# Mutating a nanobody against a bacterial Hpt domain-containing protein

Target, an Hpt domain-containing protein: MDLKELGENLGLELDEFVEIVKLFVSTADSDIEKIKNAIWKKDAESASEAAHSLKGSAGNLGFMEMSDIALNAEKNASDNNLTGFEDVTKILTEKLNEVKSLLQKL

Starting nanobody (numbered sequentially): EVQLVESGGGLVQAGGSLRLSCAASGSISRILIVGWYRQAPGKQRVVVASIFVAGKIDYSNSVKGRFTISRDNAKNTVYLQMNSLKPEDTAVYYCWLFASGSGEYWGQGTQVTVSS

Computed backbone of the complex, before any changes:
Amino acid sequence: MDLKELGENLGLELDEFVEIVKLFVSTADSDIEKIKNAIWKKDAESASEAAHSLKGSAGNLGFMEMSDIALNAEKNASDNNLTGFEDVTKILTEKLNEVKSLLQKL
Amino acid sequence: EVQLVESGGGLVQAGGSLRLSCAASGSISRILIVGWYRQAPGKQRVVVASIFVAGKIDYSNSVKGRFTISRDNAKNTVYLQMNSLKPEDTAVYYCWLFASGSGEYWGQGTQVTVSS
């Protein structure tokens, strides 16, 4: 994963892209926490809404693996199915930590 | 300096429509994201719709199919067309943008009230 290349695909300089990646990290952390809380409360609607938000923001930046995982989570939550969501949040957190690590190398 | 001015709010009956406008004035660096948030009484401010720099549009699930965000680059203005309004859409609506090197800007908000 190359932040400069992802930024170039959007017509952005690296410093511009890094600004919105930092904003994304903050919002993605919040969305993952909302999904975790929704699992505990068995609130599929809240899980679907948070997954929808994460899918959109990750997809906009070109983090397609996160976006695809979030899309599948959104679909399952829309069907009132939270099976396996603890594993989903763990995987999403790992992917987000990879993005955080890329920011630290800058 | 940058100012965001919302307009178009007001009182409307359920099932009605409103069109919000947000005009950005001043010297603005490149706009990377622009959108609308809303805050209902006693609740947190939440995103309604946004336009990303590549033109991709996102909506919250609660407004999808009823609201349309658009932008007029020549006028530096963003719009929110709100159709099939429901009482639960009652909120203060805020224009928001994120600009390169400058960060976030917020409008002062415009009240939308939907009566049953």

All structures and binding outcomes here were computed rather than measured.

## Step 1: L32N, Y59R, G101S

The L32N/Y59R/G101S variant's predicted grip was far looser than before. CDR1 Leu32 had rested against target Ile20, CDR2 Tyr59 had grazed target His52, and the backbone of CDR3 Gly101 had hydrogen-bonded to target Glu19. No reliable complex emerged, and no single mutation could be blamed. The starting nanobody remained the parent sequence.

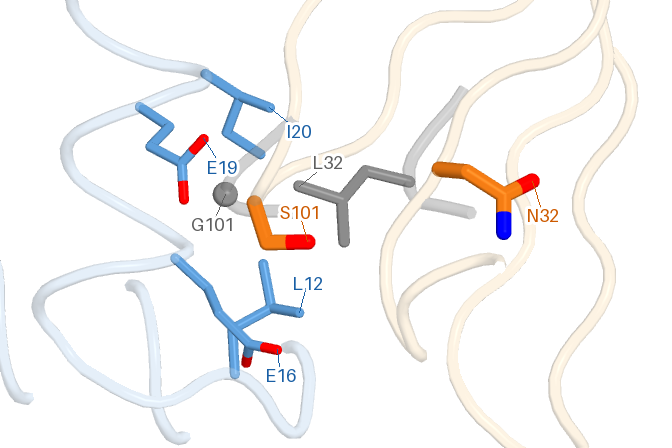
L32N and G101S overlaid on the parent pose near target Glu19 and Ile20, with old side chains gray, new ones orange and target residues blue. These views use one predicted model apiece and draw its polar contacts as dashes; a bond that most other predictions lack is treated as absent in the text.

## Step 2: R30S, A54W

R30S with A54W rendered the binder far less potent in the prediction, with no dependable placement. CDR1 Arg30 had salt-bridged target Glu16 and hydrogen-bonded to the target's Gly11 backbone, while CDR2 Ala54 had contacted target Leu10. Lost charge or added bulk could have been responsible.

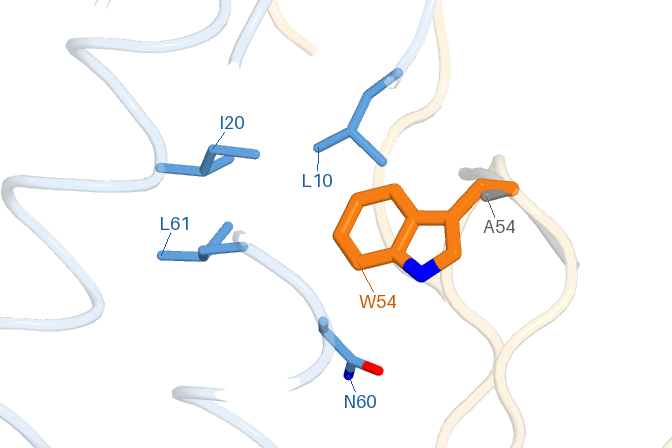
A54W overlaid on the parent pose near target Leu10.

## Step 3: R30Q, L32Q, I33Y

For R30Q, L32Q and I33Y together, there was reason to expect much weaker binding. CDR1 gave up its arginine and both aliphatic side chains facing target Ile20. The resulting pose was too uncertain to interpret.

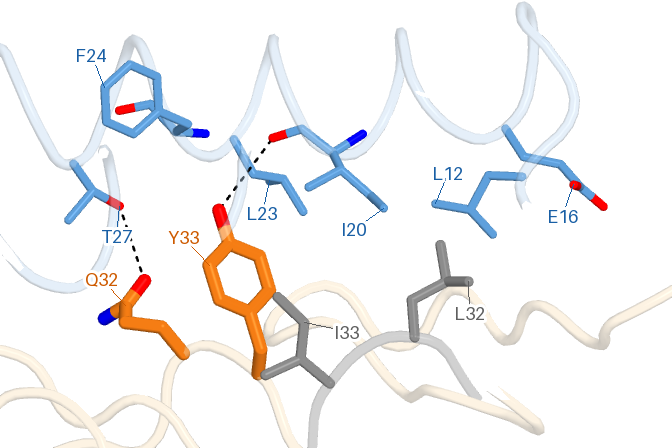
L32Q and I33Y near target Glu16, Ile20 and Leu23.

## Step 4: R30S

My read on R30S alone: probably a large loss in predicted affinity. This mutation sufficed to leave the pose unresolved, presumably because a short, neutral serine could not replace arginine's bonds to target Glu16 and Gly11. Step 2 therefore said little about A54W.

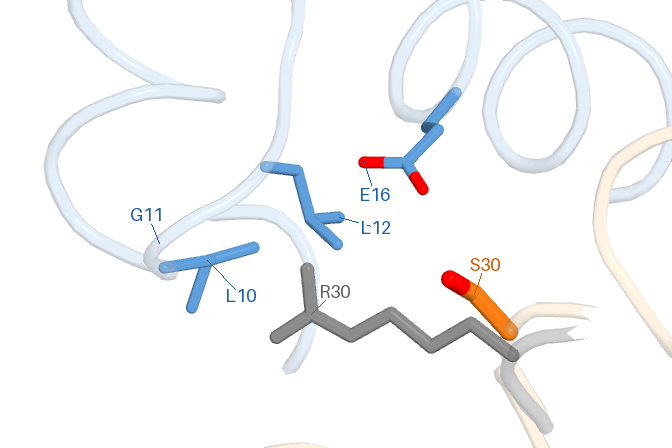
R30S overlaid on the parent pose near target Gly11 and Glu16.

## Step 5: E104Q

The E104Q variant's modelled grip was looser. In CDR3, Gln104 settled against target Leu23, which the glutamate had only brushed, but CDR2 Asp58 lost its hydrogen bond to target Asn60. That distant loss may have outweighed the local gain.

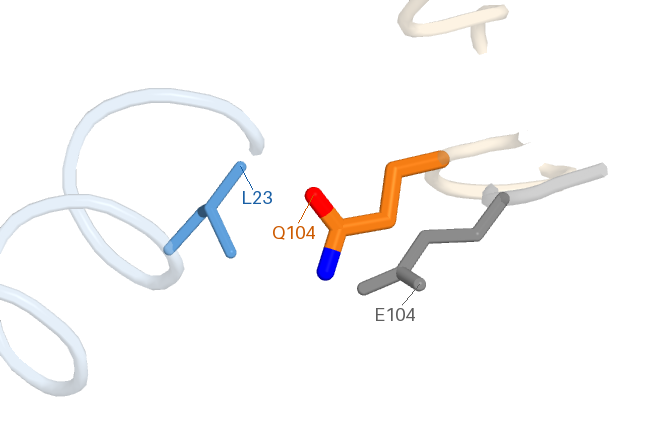
E104Q beside target Leu23.

## Step 6: F98R, S100L

F98R with S100L left the binder far less potent, as computed, and without a credible pose. In CDR3, Phe98 had covered target Glu19, Ile20 and Leu23, and Ser100 had hydrogen-bonded to that glutamate. Putting a charge against greasy helix residues and removing a hydroxyl were both plausible costs.

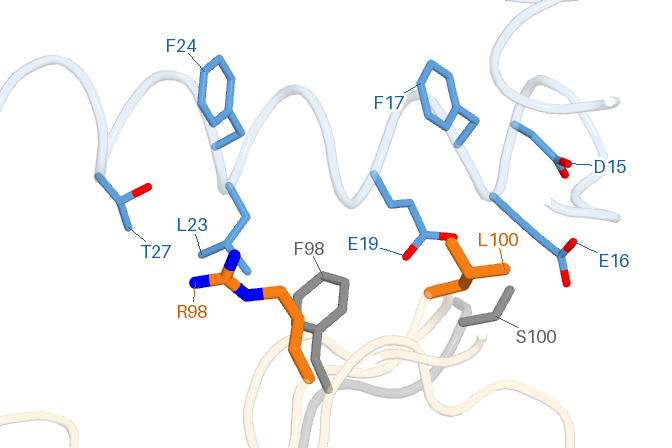
F98R and S100L overlaid on the parent pose near target Glu19 and Leu23.

## Step 7: I33L

With I33L, there was reason to expect neither stronger nor weaker binding, so the parent sequence stayed. Leu33 lost steady contact with target Ile20, suggesting that this contact was dispensable. Binder Glu104 gained packing against target Leu23, perhaps compensating, while binder Asp58 and Asn61 released target Asn60 and His52.

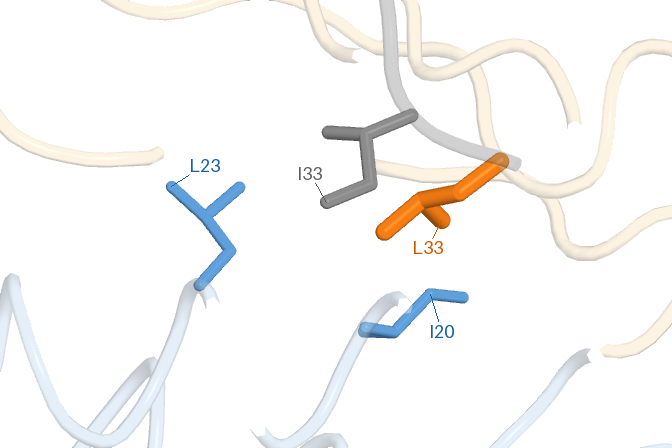
I33L near target Ile20 and Leu23.

## Step 8: F52N

My read on F52N: probably a loss in computed affinity. CDR2 Phe52 had lain against target Asn60 and Leu61. Binder Asn52 and Ser50 now hydrogen-bonded to that asparagine, and binder Ser60 met target His52, but binder Leu32, Asp58 and Asn61 lost contacts. The new polar bonds apparently could not replace aromatic packing.

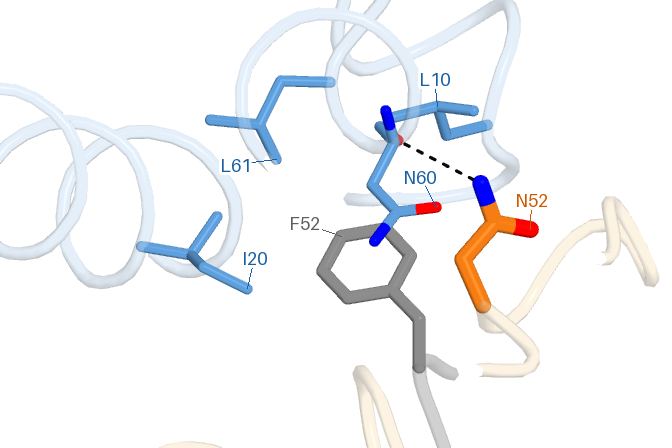
F52N near target Asn60 and Leu61.

## Step 9: R30P, Y59F, S102D

The R30P/Y59F/S102D variant's predicted grip was much looser, its placement unclear. Binder Tyr59 and CDR3 Ser102 had been marginal contacts. Given step 4, losing Arg30 was the likeliest cause, though an aspartate near target Glu19 might have added repulsion.

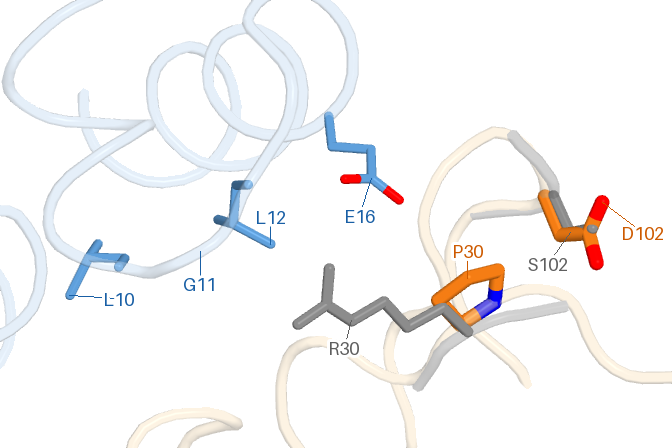
R30P and S102D overlaid on the parent pose, with target Gly11 and Glu16.

## Step 10: I33S, F52R

I33S with F52R rendered the modelled binder far less potent, with no trustworthy pose. Hydrophobic side chains facing target Ile20 and Leu61 became polar or charged, and such groups are generally costly to bury without partners.

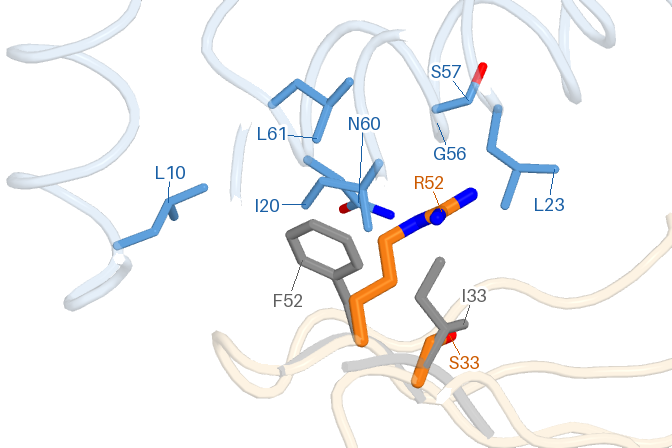
I33S and F52R overlaid on the parent pose near target Ile20, Asn60 and Leu61.

## Step 11: L32F

There was reason to expect that L32F made binding stronger. Binder Leu32 had reached only target Ile20, whereas phenylalanine also met target Leu12, Glu16 and Glu19, probably burying more surface with its broad ring. This variant became the parent sequence.

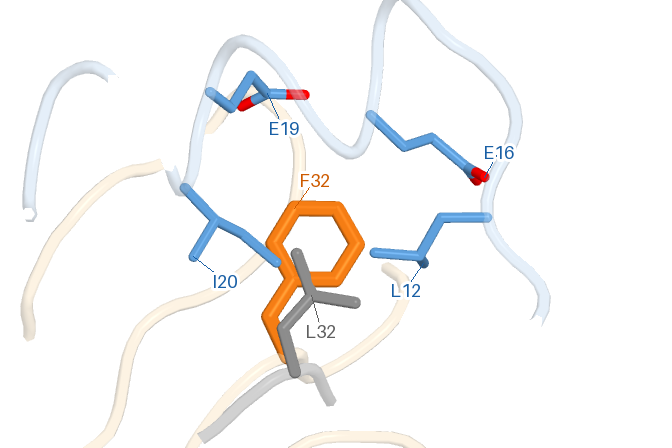
L32F near target Leu12, Glu16, Glu19 and Ile20.

## Step 12: R30L, K56G

My read on R30L with K56G: probably a large drop in predicted affinity. The mutations removed Arg30's salt bridge to target Glu16 and CDR2 Lys56's packing against target Asn60. No convincing complex remained, echoing the earlier arginine replacements.

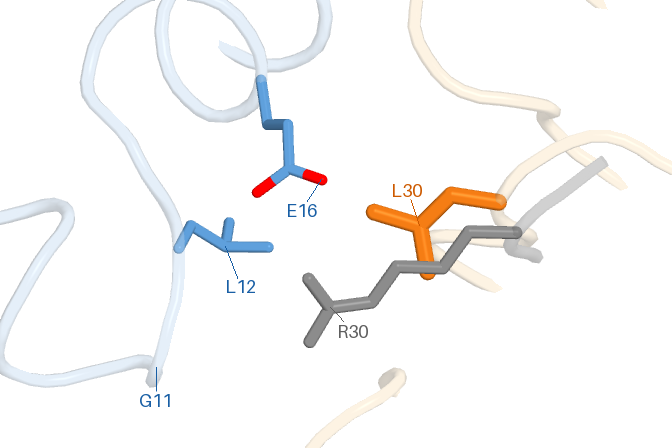
R30L overlaid on the parent pose near target Glu16.

## Step 13: F32L, K56N, G101R

The F32L/K56N/G101R variant's computed grip was tighter, making it the parent sequence. Binder Leu32 again touched only target Ile20, and Asn56 merely skimmed target Asn60. Arg101 kept the backbone hydrogen bond to target Glu19 and added salt bridges to target Asp15 and Glu16, while binder Ser100 switched its hydrogen bond from Glu19 to Glu16. Charge pairing with this acidic helix seemed the best explanation, although G101R was never tried alone.

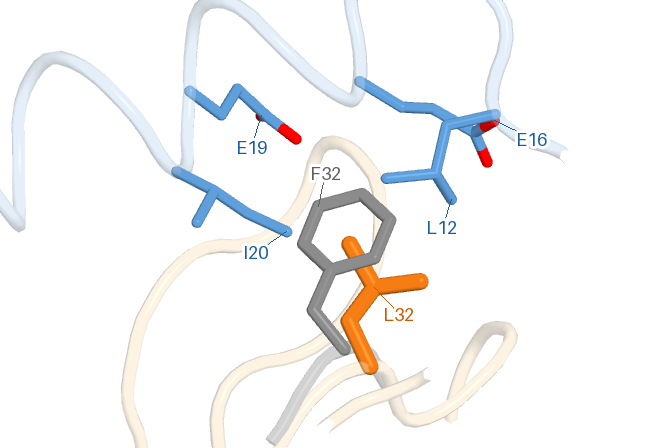
F32L near target Leu12, Glu16, Glu19 and Ile20.

## Step 14: F52N, A99L, S102Q

F52N, A99L and S102Q lowered the binder's predicted potency. Phe52 had by now spanned target Leu10, Ile20, Asn60 and Leu61, of which Asn52 retained only Asn60. Binder Val53 picked up target Leu10, but Tyr59 lost its backbone bond to target His52. Both CDR3 positions stayed peripheral, pointing toward the missing ring.

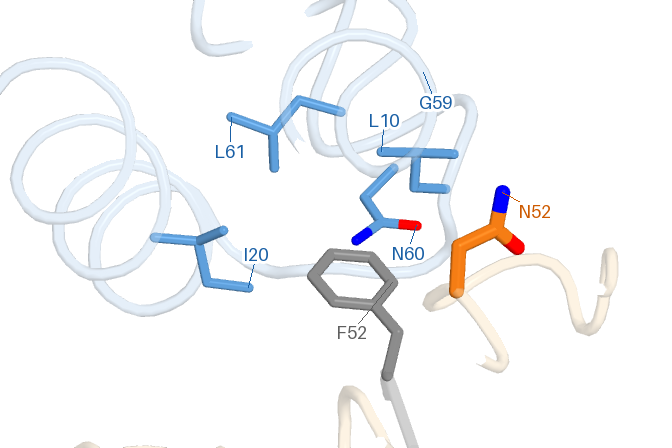
F52N near target Leu10, Ile20, Asn60 and Leu61.

## Step 15: R30L, R101K, S102W

For R30L, R101K and S102W, there was reason to expect far weaker binding. Lysine preserved the charge facing target Asp15 and Glu16, but lacked arginine's broad hydrogen-bonding group. Binder Arg30, like Ser102, had made only glancing contact in this parent. Without a reliable pose, the cause stayed open.

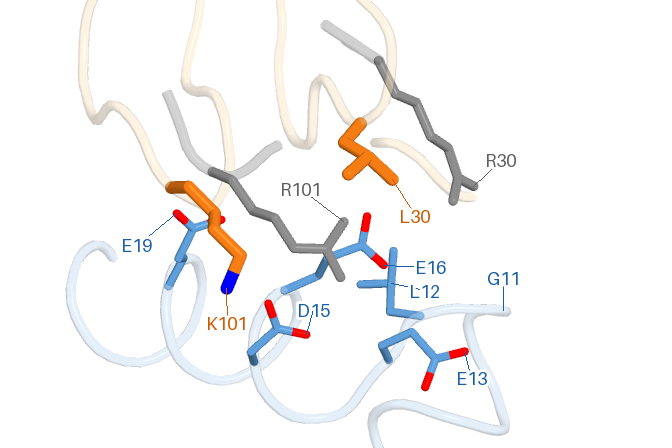
R30L and R101K overlaid on the parent pose near target Asp15 and Glu16.

## Step 16: L32H, I33E, F52N

My read on L32H, I33E and F52N: probably a steep loss in modelled affinity. The hydrophobic side chains at these positions had all converged on target Ile20. Making them polar likely spoiled that cluster, and no clear pose survived.

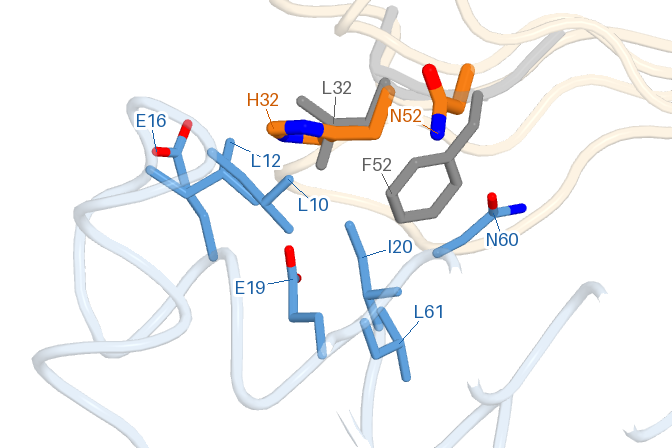
L32H and F52N overlaid on the parent pose near target Ile20 and Leu61.

## Step 17: F52Y, F98I

The F52Y/F98I variant's predicted grip was far looser. Binder Tyr52 lost target Leu10 and Ile20, while Ile98 held only target Leu23. New contacts from binder Leu32, Asp58 and Asn61 apparently could not offset the reduced coverage of the hydrophobic patch.

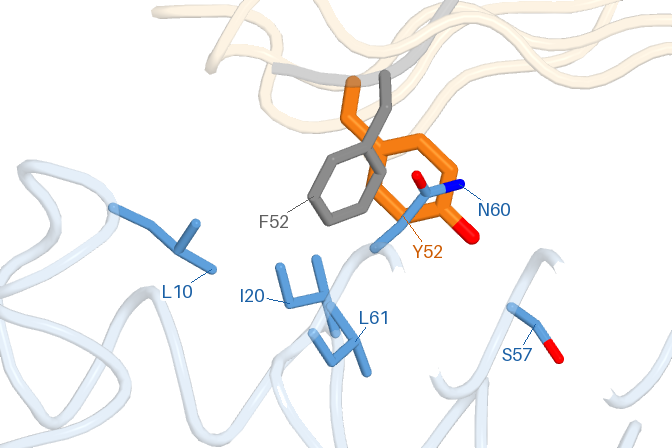
F52Y near target Leu10, Ile20, Asn60 and Leu61.

## Step 18: A54G, Y59E

A54G with Y59E rendered the binder more potent in the prediction, and both entered the parent sequence. In CDR2, Gly54 gave up a faint contact with target Leu10, and Glu59 kept the backbone hydrogen bond to target His52. These contacts did not explain the gain.

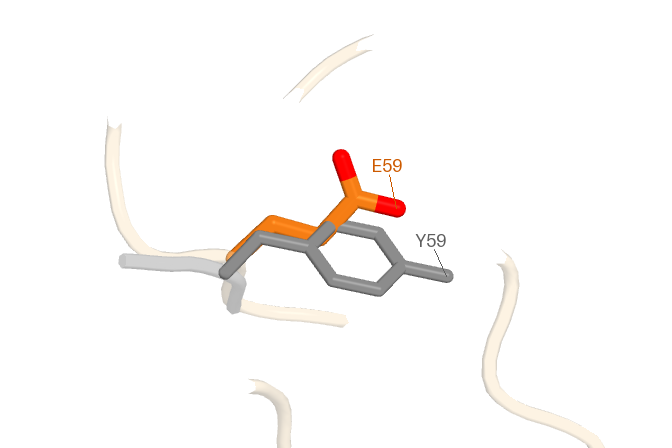
Y59E, with no target residue close enough to draw.

## Step 19: R30F, F52Y, S100Q

With R30F, F52Y and S100Q, there was reason to expect much weaker binding. The binder lost a lightly contacting arginine, gained a hydroxyl near the hydrophobic patch, and replaced the serine bonded to target Glu16. The pose was unreliable, and any of these might have contributed.

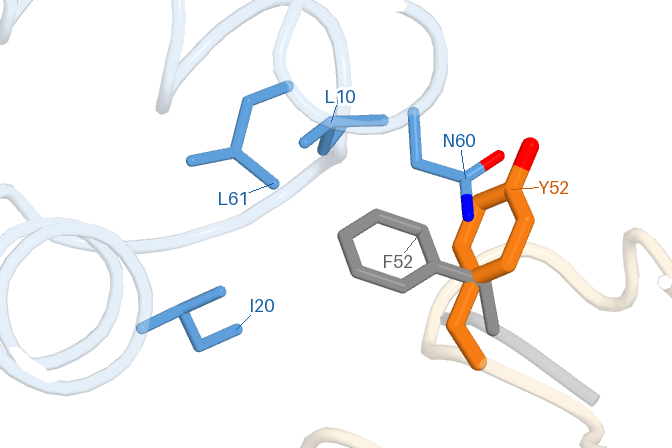
F52Y overlaid on the parent pose near target Leu10, Ile20 and Leu61.

## What this target wants from a binder

The best design came from step 18. It carried A54G, K56N, Y59E and G101R, and was predicted to bind far better than the start.

Final sequence: EVQLVESGGGLVQAGGSLRLSCAASGSISRILIVGWYRQAPGKQRVVVASIFVGGNIDESNSVKGRFTISRDNAKNTVYLQMNSLKPEDTAVYYCWLFASRSGEYWGQGTQVTVSS

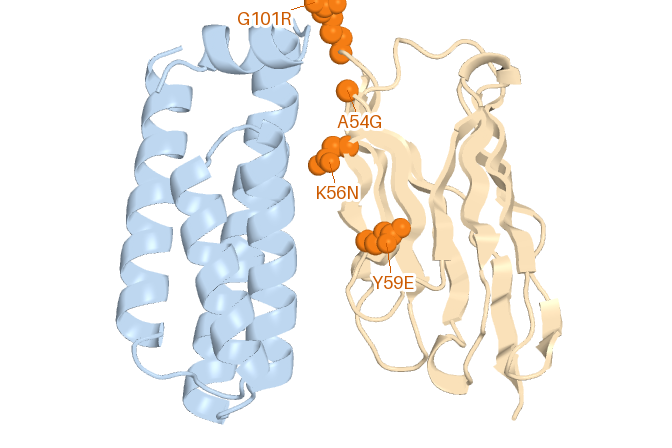
The final complex, with the target pale blue, the binder pale orange and side chains differing from the start as orange spheres.

The predictions favored hydrophobic cover over target Leu10, Leu12, Ile20, Leu23 and Leu61. Binder Phe52 and Phe98 were central, supported by Leu32, Ile33, Val53 and Trp96. Phenylalanine also helped at position 32, though it was never combined with Arg101.

They also favored positive charge facing the target's acidic stretch. In the final model, binder Arg101 salt-bridged target Glu13, Asp15 and Glu16, with Ser100 hydrogen-bonding alongside. Arg30 seemed worth keeping despite its fading contacts, since every variant lacking it fared far worse. At the polar edge, binder Asn56 and Asp58 bonded to target Asn60, while Glu59's backbone and Asn61 met target His52.

The predictions disfavored replacing either central phenylalanine, and combinations that put polar or charged side chains around target Ile20. Extra contacts elsewhere did not make up for losing that packing.